# Side-chain replacements in a nanobody against a MerR-family regulator

The target was a MerR-family DNA-binding transcriptional regulator from Bacillales, possibly a single domain of it.

Target sequence: MESIYSIAEISQKTNLSYDTIRYYGKLGLLPPTKLNDHGRREYGTIHLERLTFISHLKRTGMPLKEIETYMSLATTKQYVNCYRVLCAHKLNIEMQLKEIQASLDVVNYKIDHFYQLMEQLNLGGE

Starting nanobody sequence: QVQLQESGGGLVQPGGSLRLSCAASGLSISNDDMSWYRQAPGKERELVATTFTFKGLTQYADSVKGRFTISRDNAKNTVSLQMNSLKPEDTAVYYCNLDVVSSGDETLYWGQGTQVTVSS

Co-folded model of the target and the binder:
């Protein structure tokens, strides 16, 4: 049984503005939506999954134009090219993870030695 | 009651120009997205151009980029589509669409359509 969401509900679940969701739809990044008997657009589980995926790609640095290209490749069943795009982006994400870990290591060092560092700054006193 | 009325369609020769207009009544368009769609006989309706209230963004179908310009006039509550360098494949009924979000629901309003025919 597929869940049905209003734009408000899918906005809340994805943390995307109404404007962003509608913009992505107009770009062709979302599957077609249905209208209910009152003319209101209904979003489904596939739209939630797609918006979540797009959000992760954007957050990790994939430009929107590249996401559009990926969706076009998927729609035209060019799956080998889709796979290559994902593999390339995975390497980029792995690099980002390495950089974040290095930053965390620096912060941890400062925390672990905090009072020692502060004591050195105060060595001129009595 | 929200109503959309298109105008400006007609017969034009290849290479010619037309300007479509869509007047909205019953709702201000200042906070909503407005689009032009077209439907040729035997084909599905397709998005041609959108003007977003957000950041003043516009978007065009690849087949019309550089030839068509969408614009809105919030004071007159209208949206227009300037169509230049028209081709026979642009022949279709053109529909104005208003995409409204109110109380957490998204509702689509459509005009009646205006015929554009590009033929020598």

The site comprised target helix residues I7, A8, Y18, D19, T20, R22, Y23, K26 and L27, strand residues L35, G39, R40 and R41, and loop residues S6, H38 and Y43. Numbering is sequential along each chain, without an antibody scheme.

All structures and binding changes were computed rather than measured. Each step modified the template, the best design up to that point, and was compared with it.

## 1. D33S and T50I

With D33S and T50I, the predicted interaction was undermined. Binder D33 in CDR1 had formed a salt bridge with target R22, while T50 in CDR2 had only grazed target K26. The variant could not be placed reliably. Losing the charge pair may have contributed, but the replacements were not separated. Neither was kept.

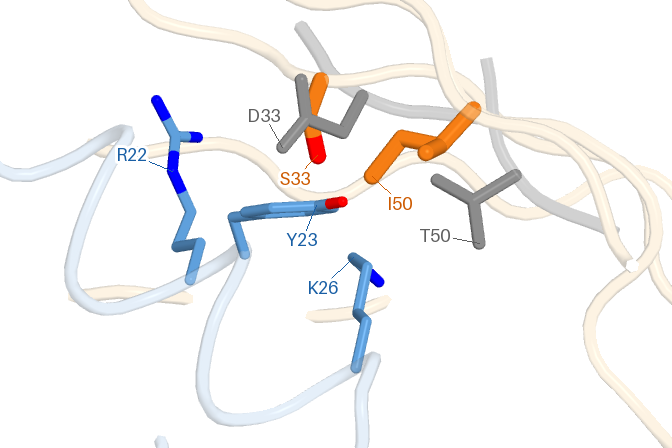
D33S and T50I near target R22, Y23 and K26, with old side chains gray, new ones orange and target residues blue. Only one of the repeated predictions is pictured each time, with dashes for its possible hydrogen bonds; the text goes by what most predictions agree on, which may be fewer bonds.

## 2. D105Q

The D105Q variant was predicted to bind far more tightly than the template. In CDR3, the neutral glutamine still lay against target R40 but lacked the aspartate's salt bridge to it. Binder G104 also lost a backbone hydrogen bond to target S6. These losses did not explain the gain. D105Q was carried forward.

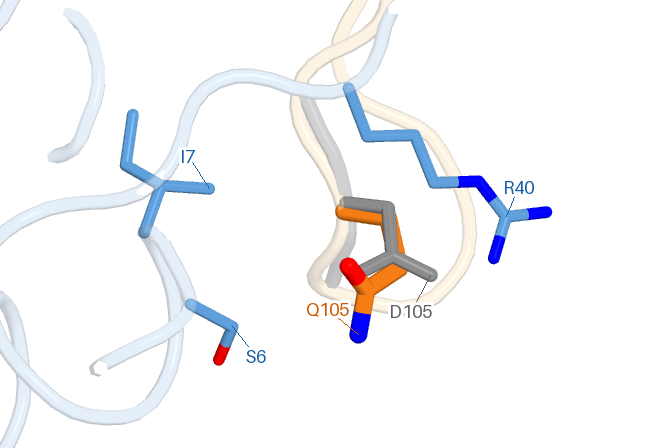
D105Q with target S6, I7 and R40.

## 3. L108H

Predicted binding deteriorated sharply with L108H. This CDR3 leucine had packed against target L35 and R41 and shared a backbone hydrogen bond with target G39. No reliable pose emerged with histidine, whose polar ring may have suited that surface less than an aliphatic chain. The template was retained.

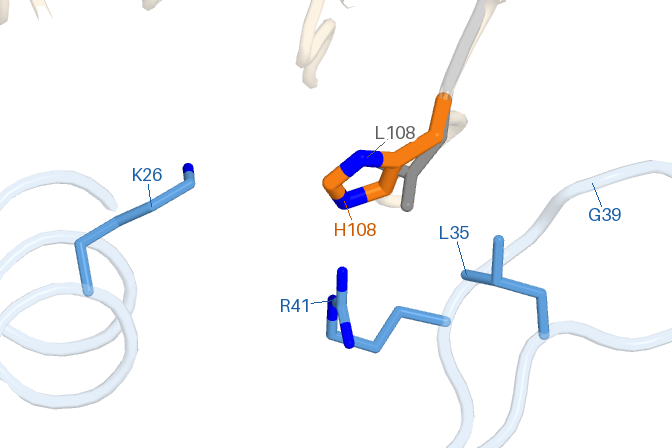
L108H with target K26, L35, G39 and R41.

## 4. T50E

T50E was predicted to be stabilizing for binding. Where threonine had hardly reached target K26, the longer, negative glutamate packed against it and formed a salt bridge. Binder D33 also paired with that lysine, and F52 gained contact with target D19, while binder L47 and Q59 lost packing on target K26 and L27, respectively. Better charge pairing plausibly accounted for the gain, and T50E entered the template.

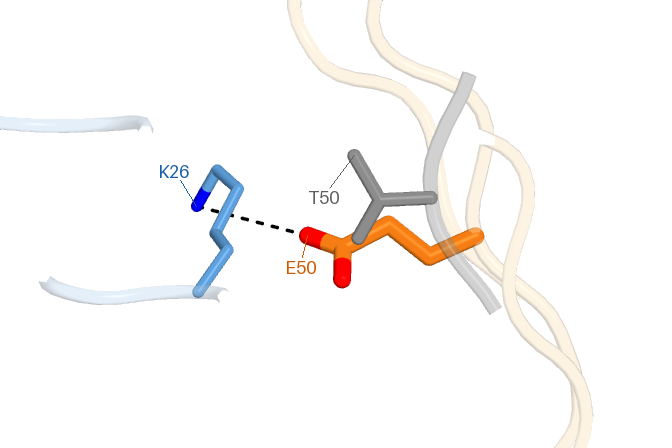
T50E with target K26.

## 5. S103G

S103G left the modelled interaction essentially undisturbed. Neither serine nor glycine at this CDR3 position made a consistent target contact, so removing the side chain probably cost little. The template kept serine.

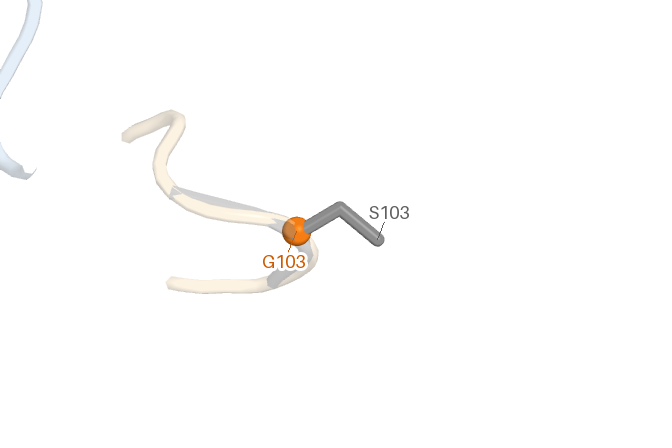
S103G, with no target residue close enough to be drawn.

## 6. E50S and L108I

The variant carrying E50S and L108I was expected to bind more tightly than the template. Serine gave up the salt bridge to target K26 and scarcely touched it, while isoleucine preserved the leucine's contacts with target L35, G39 and R41.

Elsewhere, binder D32 and D33 gained salt bridges to target R22, although D32 also approached the like-charged target D19. Binder D99 lost its pairing with target K26. This rearrangement may have helped, but neither replacement could be credited alone. Both were carried forward.

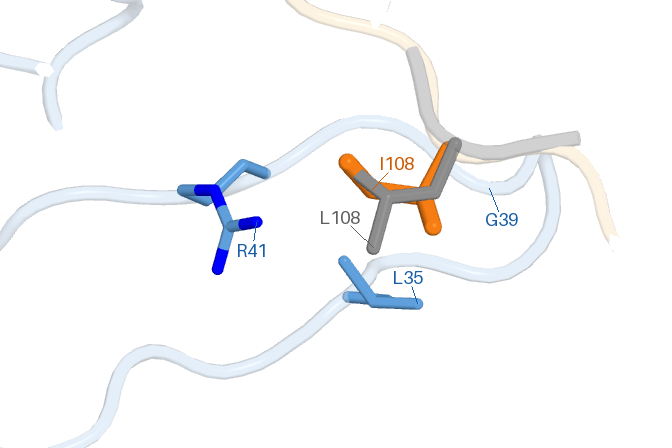
L108I with target L35, G39 and R41.

## 7. D32Y and F54W

Computed binding fell steeply with D32Y and F54W. In CDR1, tyrosine removed both the salt bridge to target R22 and the likely repulsion from target D19, and made no lasting contact. In CDR2, tryptophan covered target D19, T20 and Y23 as phenylalanine had.

Binder D33 lost its bridge to target K26, and F52 lost packing on target D19 and R22, despite new contacts from binder Y37, L47 and Q59. Either lost charge or added bulk could have been responsible. The pair was discarded.

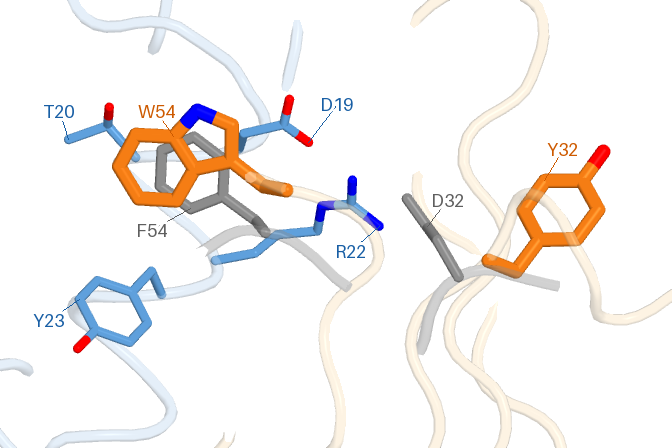
F54W and D32Y with target D19, T20, R22 and Y23.

## 8. D99Y

D99Y was predicted to be strongly destabilizing. The CDR3 aspartate had formed salt bridges with target R22 and R41, and its backbone had hydrogen-bonded to R22. The variant yielded no dependable pose, probably because a large, neutral ring could not stand in for a compact charge between two arginines. D99 was retained.

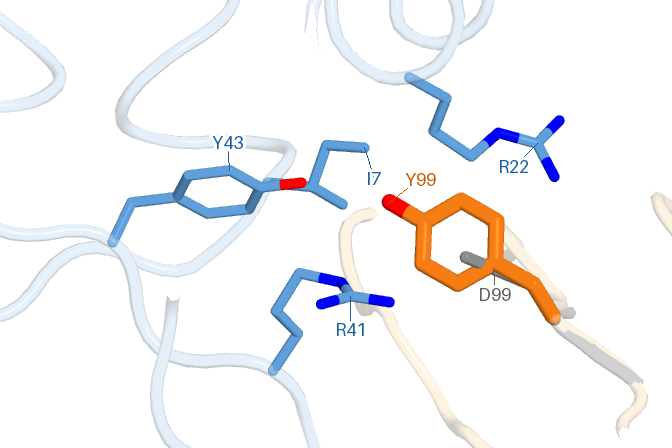
D99Y laid onto the earlier design's pose, with target I7, R22, R41 and Y43.

## 9. F54Y

F54Y left the predicted interaction about the same. The ring still rested on target D19 and Y23, while packing on target T20 gave way to a hydrogen bond. The added hydroxyl appeared tolerable but brought no evident advantage, and phenylalanine stayed.

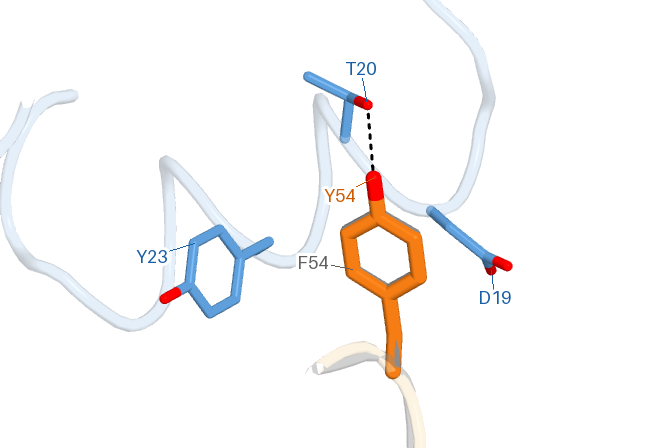
F54Y with target D19, T20 and Y23.

## 10. L57Y

The L57Y variant and the template were predicted to bind about equally. In CDR2, tyrosine kept the leucine's packing on target Y23, K26 and L27 and added a hydrogen bond to the K26 backbone. Binder Q59 lost its own bond to that backbone and its packing on K26, so the changes may have cancelled. L57Y was not adopted.

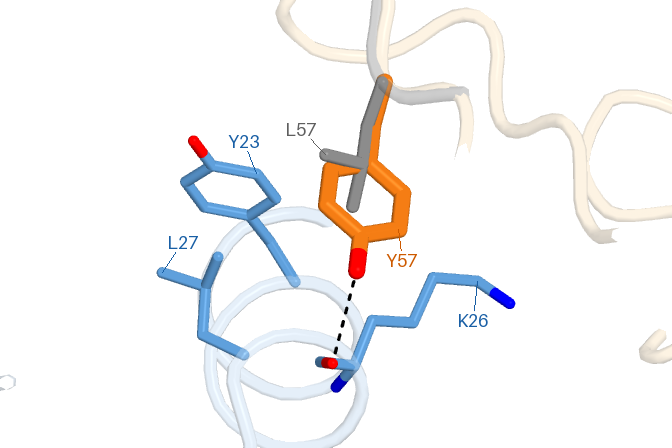
L57Y with target Y23, K26 and L27.

## 11. V101Q

Modelled binding deteriorated greatly with V101Q. The CDR3 valine had packed against target I7, Y18 and R22, whereas the longer, polar glutamine missed I7. Binder D32 lost its bridge to target R22, and F52 its contact with target D19. New polar contacts from binder D99, G104 and E106 did not compensate, suggesting that the valine's close fit mattered more. The template was unchanged.

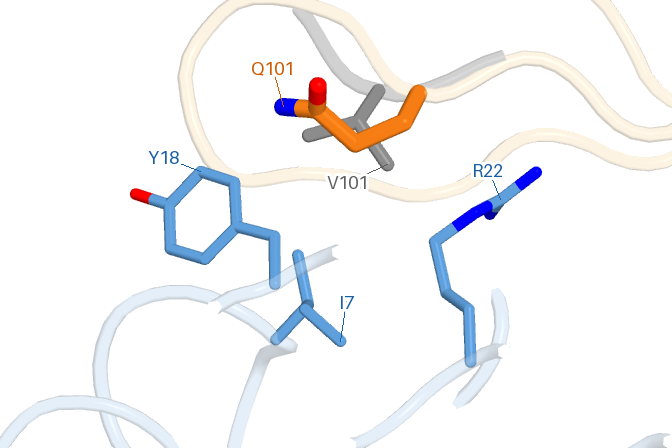
V101Q with target I7, Y18 and R22.

## 12. V101L and T107A

Together, V101L and T107A were predicted to be highly destabilizing. Binder V101 had sat against target I7, Y18 and R22, while T107, also in CDR3, had only brushed target H38, G39 and R40. The variant had no trustworthy pose. The valine's closer packing made its replacement the likelier cause, though this step could not establish that. Neither was kept.

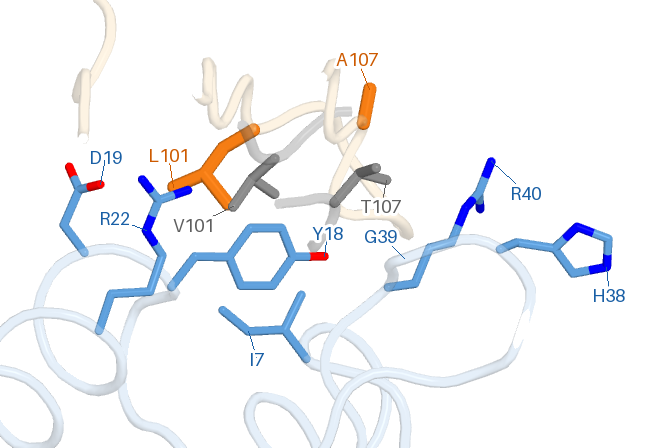
V101L and T107A with target I7, Y18, D19, R22, H38, G39 and R40.

## 13. G104V

G104V severely undermined the predicted interaction. The CDR3 glycine had formed a backbone-to-backbone hydrogen bond with target A8, and with valine the binder could not be positioned reliably. A side chain may have obstructed this close approach or disfavored the loop's conformation. Glycine was retained.

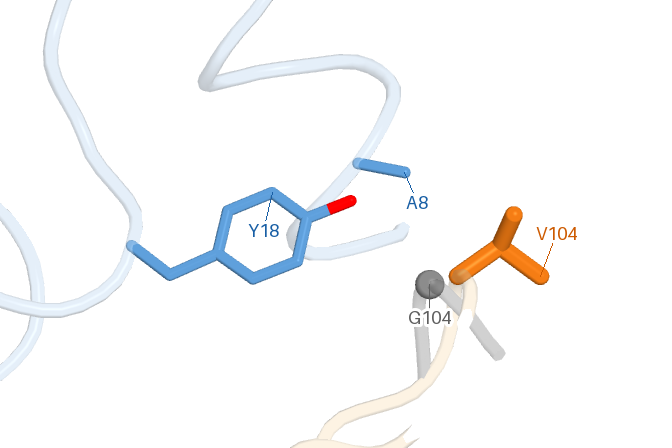
G104V with target A8 and Y18.

## 14. G104Y

The G104Y variant was expected to bind far more weakly than the template. Tyrosine offered an aromatic ring where glycine had bonded to the target A8 backbone, but no credible pose resulted. This suggested a problem broader than valine's branching, and G104Y was discarded.

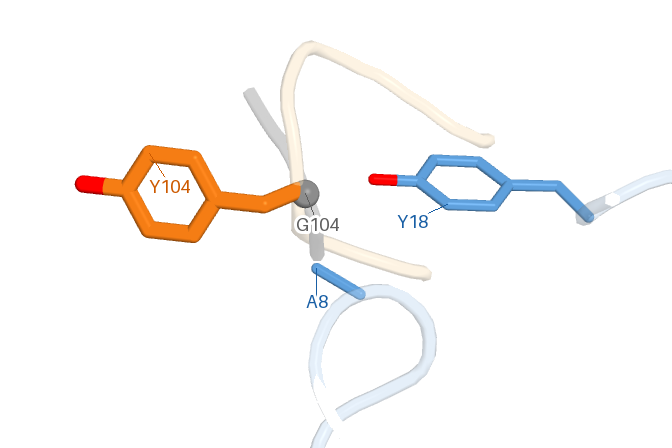
G104Y with target A8 and Y18.

## 15. D33N and F54L

Predicted binding dropped sharply with D33N and F54L. The aspartate had bridged to target R22 and K26, whereas neutral asparagine only grazed R22. Leucine kept contact with target D19 and Y23 but not T20.

Binder D32 lost its bridge to target R22, and F52 its packing on target D19, although binder Y37 and T53 gained hydrogen bonds. Lost charge pairing was a plausible cause, but could not be separated from loss of the ring. The template stood.

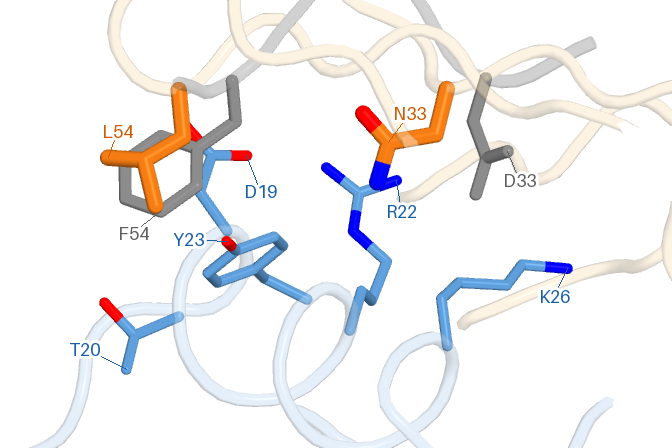
F54L and D33N with target D19, T20, R22, Y23 and K26.

## 16. V101L

V101L alone was predicted to be strongly destabilizing. Like glutamine, leucine touched target Y18 and R22 but lost I7. Binder D32 and F52 again lost their contacts with target R22 and D19, respectively, while E106 gained a bridge to target R22 and packing on target Y43. Because leucine is also hydrophobic, size and shape appeared to matter here. Valine was retained.

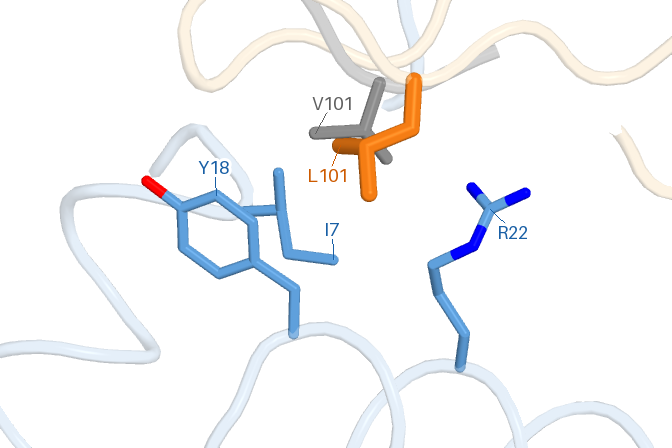
V101L with target I7, Y18 and R22.

## 17. G104L

With G104L, the computed interaction was greatly weakened. As with valine and tyrosine, replacing the glycine that bonded to target A8 left no reliable pose. All three results were consistent with a need for glycine's small size or backbone freedom. The template was unchanged.

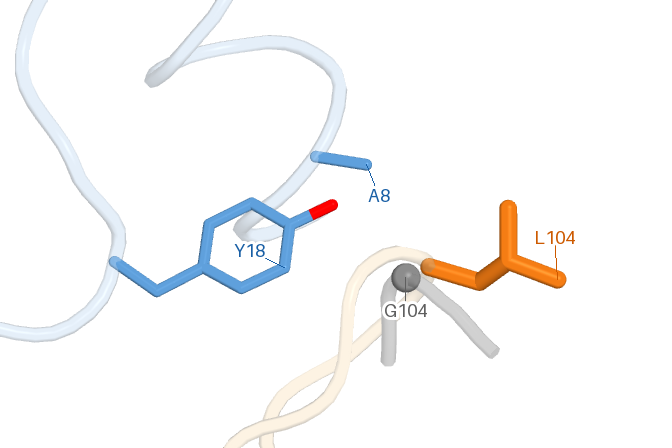
G104L laid onto the earlier design's pose, with target A8 and Y18.

## Final design and interface preferences

The best design came from step 6 and differed from the start by T50S, D105Q and L108I. Its interface was modelled with confidence, and its predicted binding was far better than that of the starting nanobody.

Final sequence: QVQLQESGGGLVQPGGSLRLSCAASGLSISNDDMSWYRQAPGKERELVASTFTFKGLTQYADSVKGRFTISRDNAKNTVSLQMNSLKPEDTAVYYCNLDVVSSGQETIYWGQGTQVTVSS

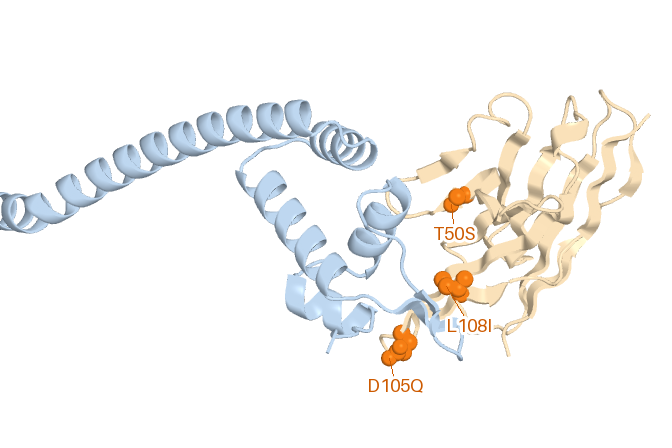
The final complex, with the target pale blue, the binder pale orange and side chains that differ from the start as orange spheres.

The predictions favored acidic residues facing target R22, K26 and R41, supplied by binder D32, D33, D99 and E106. Only D99 was replaced in isolation, and E106 was never varied. Not every salt bridge was needed: glutamine was preferred at binder position 105, and the best design had serine at 50.

In CDR2, binder F52, F54 and L57 covered the helix around target Y23. Tyrosine at 54 or 57 was tolerated without benefit.

In CDR3, the predictions favored compact valine at 101 against target I7, Y18 and R22, glycine at 104 beside target A8, and aliphatic leucine or isoleucine at 108 against target L35 and R41. They argued against longer side chains at 101, bulk at 104, histidine at 108 and tyrosine in place of the charge at 99.